# Fitting a nanobody to an ISAzo13 family transposase

A glutamate stands out from a helix of the target, an ISAzo13 family transposase from Actinomycetes, placing a negative charge beside a nonpolar patch of phenylalanine, leucine and proline.

Target sequence: MAIGADVESSLRAKFEAVLPHLDERSARLVLAGEARALGHGGIAAVARASGASRSRVQQGVAELDSGEKPLGRVRRTGGGRKPGR

Starting nanobody (VHH): QVQLQESGGGLVQAGDSLRLSCTTSGSTSSILAMGWFRQAPGEEREFGASISTSGVTIYADSVKGRFTISRDNAKNTVYLQMNSLKAEDTAVYYCAAKRALYGRRARNYDYWGQGTQVTVSS

Backbone model:
Amino acid sequence: MAIGADVESSLRAKFEAVLPHLDERSARLVLAGEARALGHGGIAAVARASGASRSRVQQGVAELDSGEKPLGRVRRTGGGRKPGR
Amino acid sequence: QVQLQESGGGLVQAGDSLRLSCTTSGSTSSILAMGWFRQAPGEEREFGASISTSGVTIYADSVKGRFTISRDNAKNTVYLQMNSLKAEDTAVYYCAAKRALYGRRARNYDYWGQGTQVTVSS
């Protein structure tokens, strides 16, 4: 409940323009970036504005953070799951 | 609760046009986009087209240029205008609605109609 209605409305307008064009993975990263930038209450506001679940947004934040690991470390290839087609 | 009802399917010849309609009822305030999927015999449901509440339209490559999705908010109805129909367009066409702005897969859609048959003969 921390994010005001004006901020949420601005997010909704942006998301209406952009999200329909994105696949699920790309959308998740965009949502995560917005949530992180907002700080406290950002995940909830982004979820409301996009229609995504809060857990989906949280997943994207985790993915965004893991993609920021320094280059030059051993990279893990392939997870324990097959990629989608 | 959201109910979706398709209409407008039928048997047509290759080259013909059809217009499908999907009327929504119930608690529709959470719906952010509507779309049409199709399922040919032995196939998975395939995304065809979608339209968001702000009017952004998305089309699968296989129908782009031939199909047009539109909406009439006063009638709570979404349309799929299908032109230049081909035999490979034969399928059950499903109207669907989702509560998220993104996603083009069937699993992204929360509500589904019963489907309407479109058969295109040569």
């Amino acid at each position: 409940m921390a994010i005001g209605a004006d901020v949420e409305s601005s997010l909704r307008a942006k998301f209406e323009a952009v999200l329909p064009h994105l696949d699920e993975r790309s959308a998740r990263l965009v949502l995560a970036g917005e949530a992180r930038a907002l700080g406290h209450g950002g995940i909830a506001a982004v979820a409301r504005a996009s229609g995504a679940s809060r857990s989906r947004v949280q997943q994207g934040v985790a993915e965004l953070d893991s993609g920021e690991k320094p280059l030059g470390r051993v990279r893990r290839t392939g997870g324990g799951r097959k990629p989608g087609r | 609760q959201v109910q979706l009802q398709e209409s407008g399917g039928g048997l047509v010849q290759a080259g013909d046009s059809l217009r499908l309609s999907c009327t929504t009822s119930g608690s529709t305030s959470s719906i952010l986009a509507m779309g049409w999927f199709r399922q040919a015999p032995g196939e998975e449901r395939e995304f065809g087209a979608s339209i968001s509440t702000s009017g952004v339209t998305i089309y699968a490559d296989s129908v782009k240029g031939r199909f047009t999705i539109s909406r009439d908010n006063a009638k709570n109805t979404v349309y799929l205008q299908m032109n230049s129909l081909k035999a490979e367009d034969t399928a059950v066409y499903y109207c669907a609605a989702k509560r998220a702005l993104y996603g083009r897969r069937a699993r992204n859609y929360d509500y589904w109609g019963q489907g309407t048959q479109v058969t295109v003969s040569s």

All structures here are computer models, and their binding effects are predicted, not measured. Numbering runs sequentially along each chain, without an antibody scheme.

That glutamate, target E16, initially hydrogen-bonds to S54 in the binder's CDR2 loop, while binder V56 and I58 lie against target P20. In CDR3, binder A100, L101 and Y102 span the target's helices and a neighbouring loop. Each variant is built from the parent, meaning the best design so far.

## The helical face from E16 to A27

Binder V56 rests on target P20. How would binding shift with V56→F?

It would probably strengthen, and this variant becomes the parent. F56 lies against target E16 and A17. Binder S52 gains a hydrogen bond to target E16 and binder L32 meets target R12, although binder N108 loses its bond to target E24. The broad ring may seat CDR2 better along the helix.

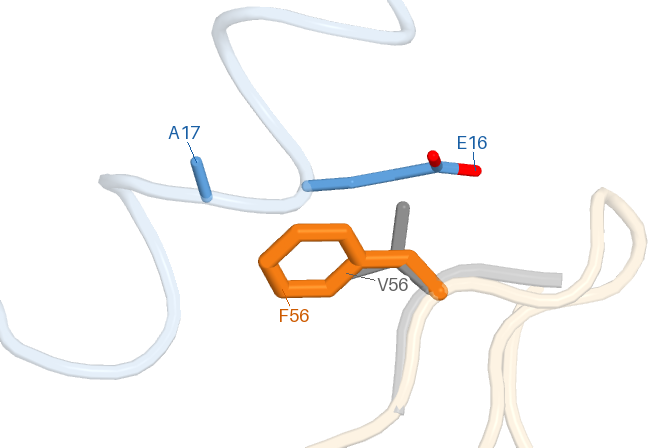
V56→F beside target E16 and A17, with the old binder overlaid on the new pose, the old side chain gray, the new one orange and target residues blue. Dashes in these pictures mark polar contacts in a single prediction; the text follows the consensus of the predictions, so the two can differ.

Binder F56 covers target E16 and A17, binder I58 meets target P20, and binder Y102 touches target L19 and A27 while hydrogen-bonding to target R56. Are F56→G, I58→Y and Y102→F together affinity-enhancing, affinity-reducing or affinity-neutral?

Strongly affinity-reducing, by prediction, so the parent stays. The model finds no reliable placement. Losing a ring at 56, adding bulk at 58 or removing the hydroxyl at 102 could each contribute.

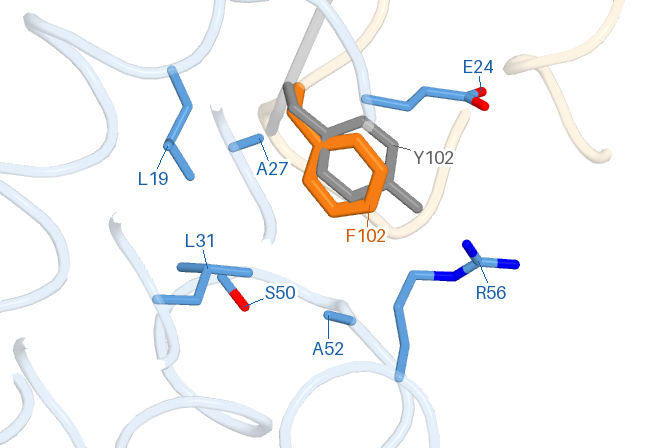
Y102→F among target L19, E24, A27 and R56.

With binder I58 still on target P20, and binder Y102 on target L19, A27 and R56, would I58→V and Y102→H make the binder better?

Probably, yes, and both swaps carry forward. V58 keeps the proline contact, H102 settles against target E24 and A27, and binder G103 gains a hydrogen bond with target L22, backbone to backbone. Smaller side chains may let CDR3 sit closer, though neither swap can be credited alone.

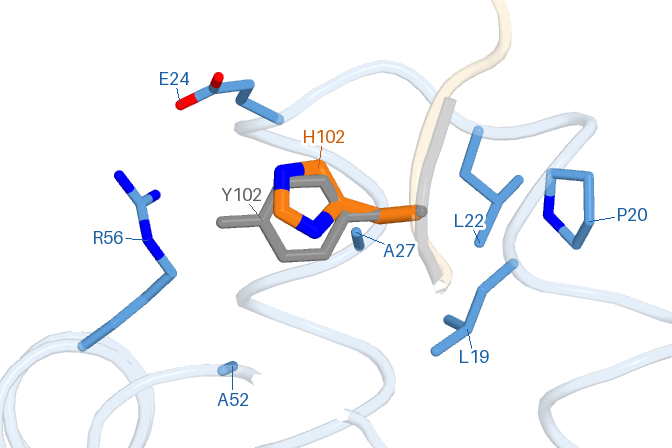
Y102→H near target L22, E24, A27 and R56.

Binder S52 hydrogen-bonds to target E16, while binder R104 only grazes target P20 and H21. How would binding shift with S52→R and R104→A?

It would likely weaken sharply, and the parent stands. No convincing complex emerges. Arginine can pair with glutamate, but it may be too long for a space that suits serine, and the swap at 104 could also matter.

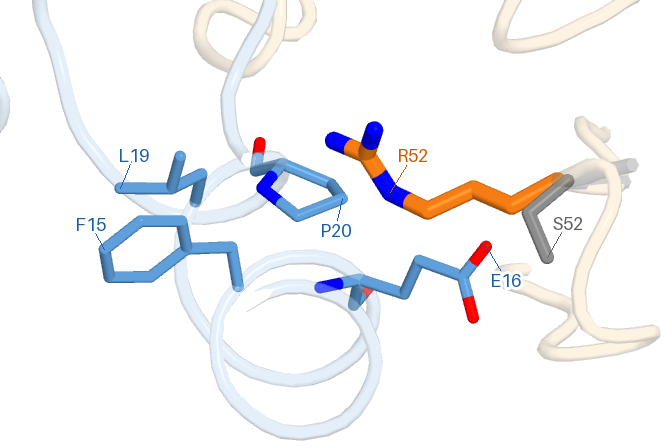
S52→R, overlaid on the parent's pose, near target F15, E16 and P20.

## The patch between F15 and S50, and its rim

Binder V58 touches target P20, and binder L101 nestles among target F15, E16, L19 and S50. The backbone of binder G103 bonds to those of target L19 and L22. Do V58→I, L101→Y and G103→V enhance affinity, reduce it or leave it alone?

They are predicted to reduce it greatly, and none is kept. The binding pose becomes uncertain. Isoleucine at 58 is tolerated in earlier parents, so suspicion falls on the bulkier 101 or on valine restricting the backbone at 103.

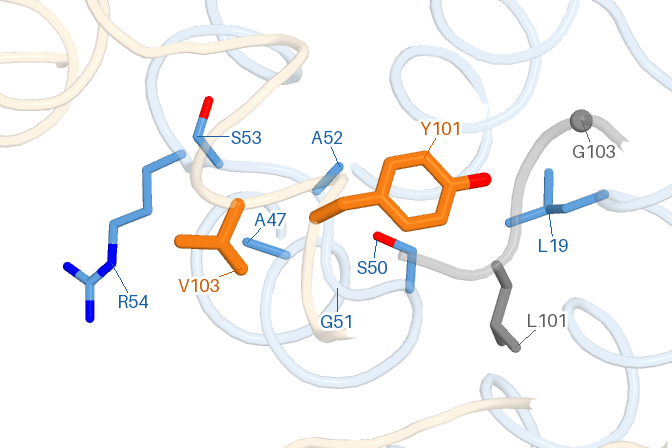
L101→Y and G103→V, overlaid on the parent's pose, with target L19, S50 and G51.

Besides filling that patch, binder L101 shares a backbone hydrogen bond with target S50. Would L101→G make the binder better?

Probably not; it looks far worse, and the parent stays. The model cannot settle on a pose. Glycine could still make the backbone bond, so the likely cost is lost nonpolar burial, perhaps with a looser loop.

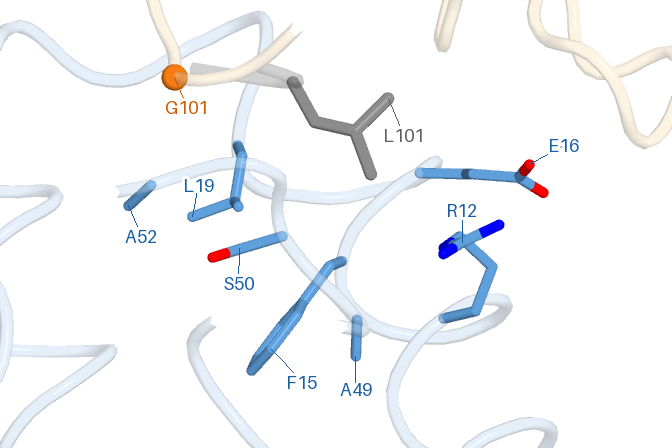
L101→G, overlaid on the parent's pose, by target F15, L19 and S50.

Binder L32 skims target R12, A49, S50 and G51, and binder H102 rests on target E24 and A27. How would binding shift with L32→Y and H102→Y?

It would likely weaken, so neither swap is kept. Y32 presses on target R12, S50 and G51 and hydrogen-bonds to the backbone of target R48. Y102 adds contacts with target L19 and A52 and a hydrogen bond to target R56. These richer contacts do not explain the decline.

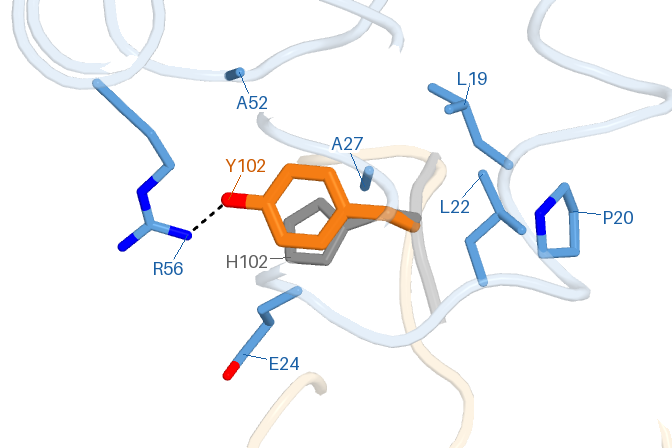
H102→Y among target L19, E24, A27 and R56.

Binder L101 offers a hydrocarbon side chain to target F15 and L19. Is L101→Q affinity-enhancing, affinity-reducing or affinity-neutral?

Strongly affinity-reducing in the model, so leucine stays. No dependable pose results. Glutamine is close to leucine in size, which suggests that its polar amide is poorly accommodated in this greasy patch.

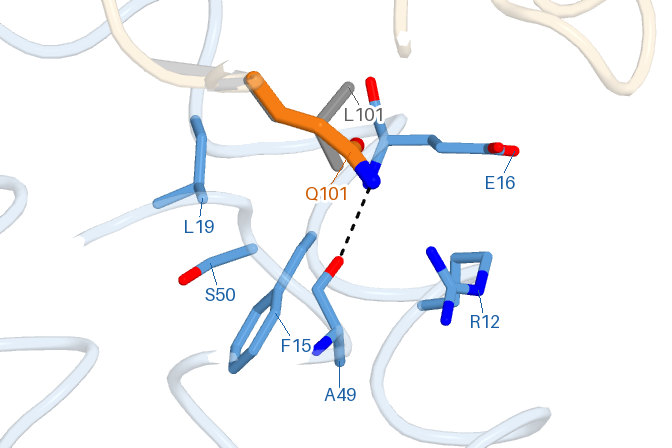
L101→Q beside target F15, E16, L19 and S50.

Would L101→Y alone, replacing that same leucine against target F15 and L19, make the binder better?

Probably not; it looks much worse and is dropped. With no trustworthy placement to inspect, a reasonable inference is that a long, flat ring fits badly where a branched chain sits. This swap could by itself account for the earlier triple variant containing it.

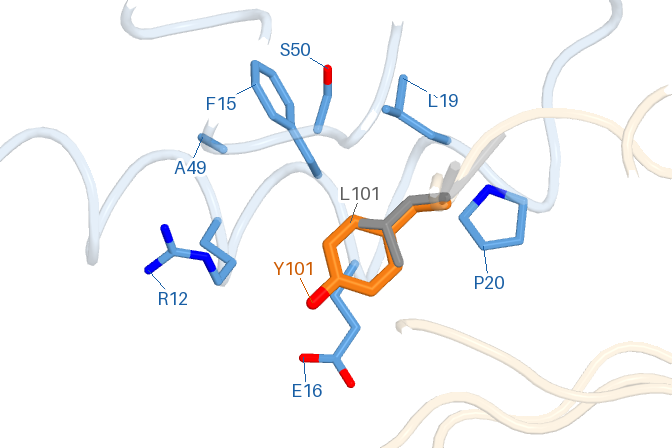
L101→Y beside target F15, L19, P20 and S50.

## Around P20 and the G51 loop

Binder T53 brushes target E16, binder F56 covers target E16 and A17, and binder R104 has only glancing contact with target P20 and H21. How would binding shift with T53→K, F56→Y and R104→N?

It would probably strengthen, and all three enter the parent. Y56 keeps the ring's contacts, N104 rests on target P20, and binder V58 moves from that proline to target H21. K53 lies near target R12, a normally unfavourable pairing of positive charges. A closer fit at 104 may outweigh this, but the effects cannot be separated.

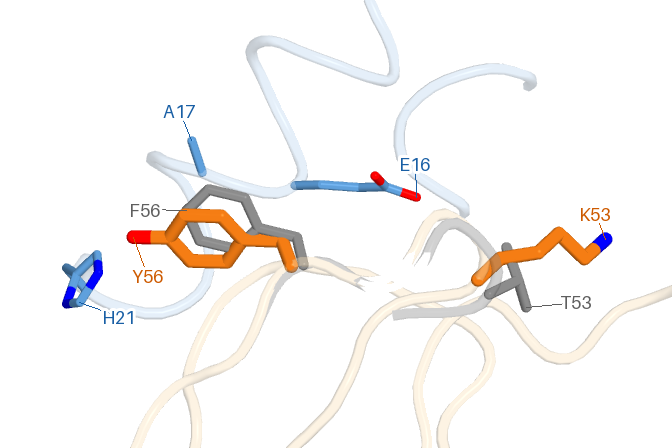
F56→Y and T53→K with target E16, A17 and H21.

Binder L101 still sits against target F15 and L19, and binder N104 now meets target P20. Is L101→F with N104→G enhancing, reducing or neutral for affinity?

Predicted affinity falls steeply, and the parent stays. The model gives no clear pose. Phenylalanine is nonpolar but may be the wrong shape, and glycine may slacken the loop; either could be responsible.

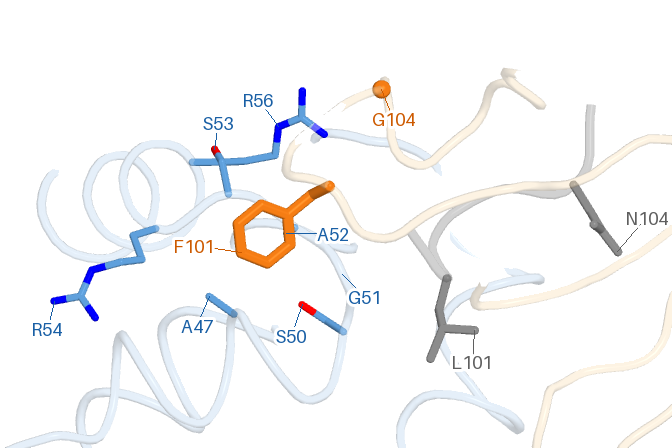
L101→F and N104→G, overlaid on the parent's pose, with target S50, G51 and A52.

Binder L32, A100 and N104 touch target S50, G51 and P20, respectively. Would L32→T, A100→Q and N104→V make the binder better?

Probably not; it looks far worse, and none is retained. T32 scarcely reaches target S50 and G51, Q100 meets target G51 and A52, and V104 stays on target P20. Binder V58 returns from target H21 to P20, binder H102 gains target L19, and binder K53 leaves target R12. These modest shifts do not explain so large a loss.

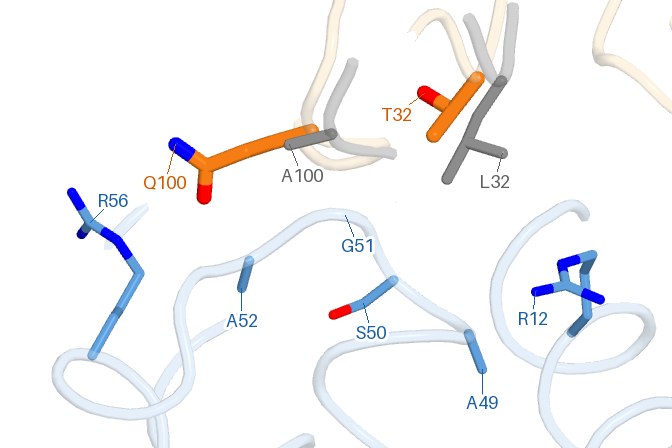
A100→Q and L32→T near target S50, G51 and A52.

Binder L32 leans on target S50. How would binding shift with L32→Y alone?

It would likely weaken, so leucine remains. Y32 hydrogen-bonds to the backbone of target R48 and covers target S50 and G51, while binder K53 is no longer near target R12. The contacts look helpful and leave the result unexplained, a reminder that an added hydrogen bond need not be a net gain.

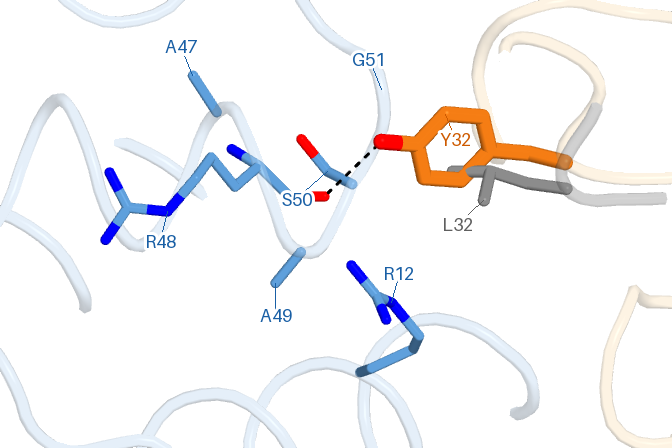
L32→Y beside target R48, S50 and G51.

Binder L32 meets target S50, binder Y56 covers target E16 and A17, and binder L101 contacts target F15 and L19. Do L32→I, Y56→F and L101→E enhance, reduce or preserve affinity?

They are expected to reduce it severely, and the parent stands. No credible pose appears. The first two swaps are conservative, so the likeliest cause is a negative charge placed in a nonpolar patch next to target E16.

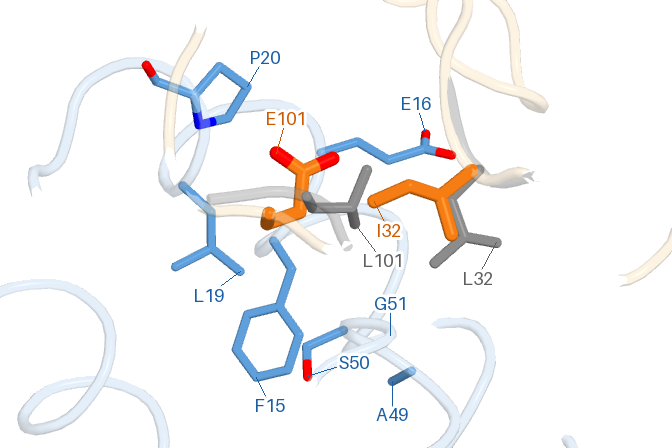
L101→E and L32→I, overlaid on the parent's pose, near target F15, E16, L19 and S50.

Binder V58 rests on target H21, and binder A100 on target G51. Would V58→A and A100→V make the binder better?

Probably not; it looks worse and is set aside. A58 has no lasting contact with the target, and V100 touches only the same glycine. Shortening 58 plausibly gives up packing that extra bulk at 100 does not replace.

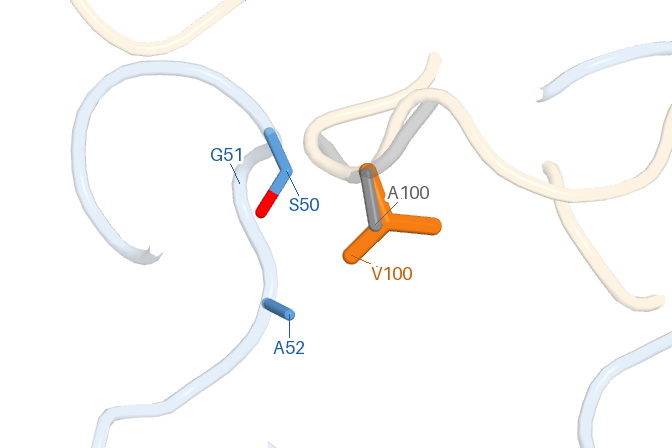
A100→V against target S50, G51 and A52.

## Along the helix from R12 to P20

Binder S54 hydrogen-bonds to target E16 through both backbone and side chain, and binder L101 adjoins target F15, E16 and L19. How would binding shift with S54→N and L101→K?

It would likely weaken greatly, leaving the parent in place. The model cannot place this variant reliably. Burying lysine's charge may cost more than any attraction to target E16 repays, and asparagine may disturb the bonds that serine makes.

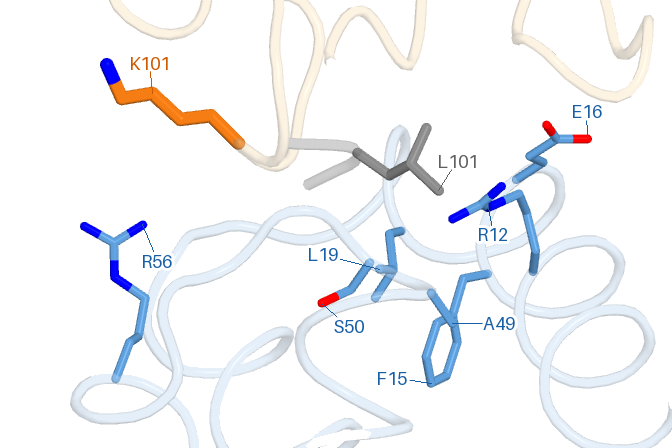
L101→K, overlaid on the parent's pose, among target F15, E16 and L19.

Binder N104 lies against target P20. Is N104→G alone affinity-enhancing, affinity-reducing or affinity-neutral?

Strongly affinity-reducing, as computed, so asparagine stays. G104 trades that packing for a backbone hydrogen bond with the same proline. Losing the side chain may both uncover the proline and make CDR3 too flexible.

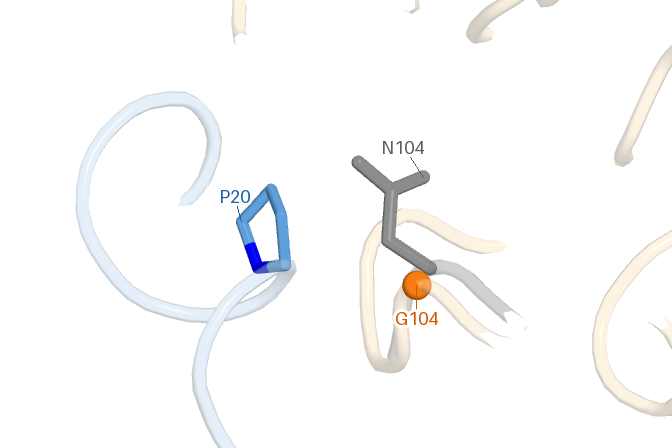
N104→G beside target P20.

Binder K53 sits near the like charge of target R12, while binder S54 bonds to target E16. Would K53→Y and S54→F make the binder better?

Probably not; it looks far worse, and the parent is kept. No well-defined complex forms in the model. Any relief of repulsion is probably outweighed by losing serine's hydroxyl and crowding two rings into the loop.

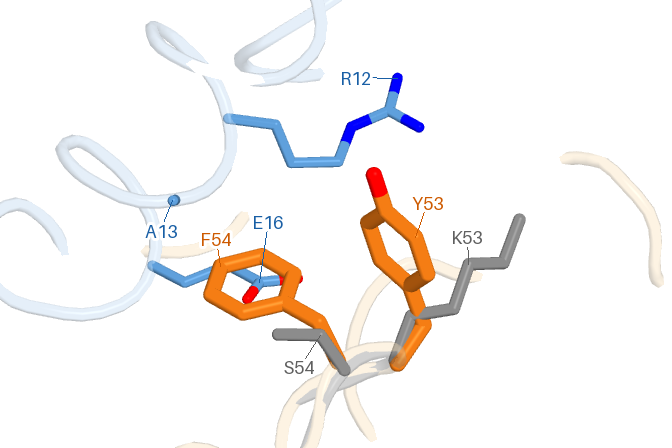
K53→Y and S54→F, overlaid on the parent's pose, with target R12, A13 and E16.

## The whole interface

The best design overall is: QVQLQESGGGLVQAGDSLRLSCTTSGSTSSILAMGWFRQAPGEEREFGASISKSGYTVYADSVKGRFTISRDNAKNTVYLQMNSLKAEDTAVYYCAAKRALHGNRARNYDYWGQGTQVTVSS

It carries T53→K, V56→Y, I58→V, Y102→H and R104→N. It is predicted to bind far better than the starting nanobody, with moderate confidence in the modelled interface.

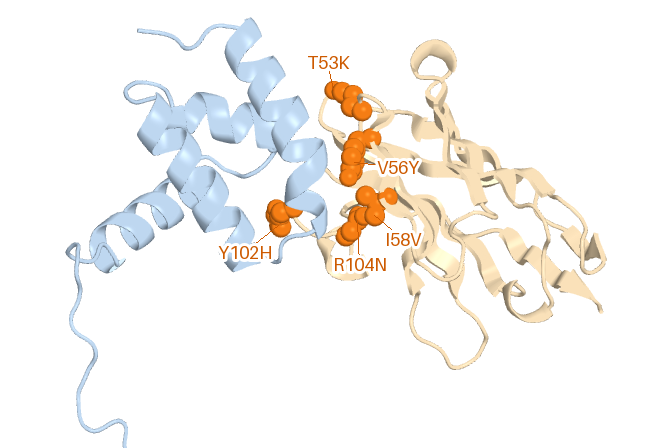
The final complex, with the target pale blue, the binder pale orange and side chains that differ from the start as orange spheres.

The predictions most clearly favor leucine at binder 101, set against target F15 and L19 with its backbone bonded to target S50. Glycine, glutamine and tyrosine each fare badly there, as do combinations containing phenylalanine or a charge. Further along CDR3, the favored design has H102 bonding to target E24, G103 pairing with the backbone of target L19 and L22, and N104 covering target P20.

In CDR2, the predictions favor small hydrogen-bonding serines at 52 and 54 around target E16, an aromatic ring at 56 over target E16 and A17, and a compact branched side chain at 58 near target P20 and H21. They argue against tyrosine at binder 32 and glycine at 104 and, less directly, against enlarging binder 52, 54 or 100.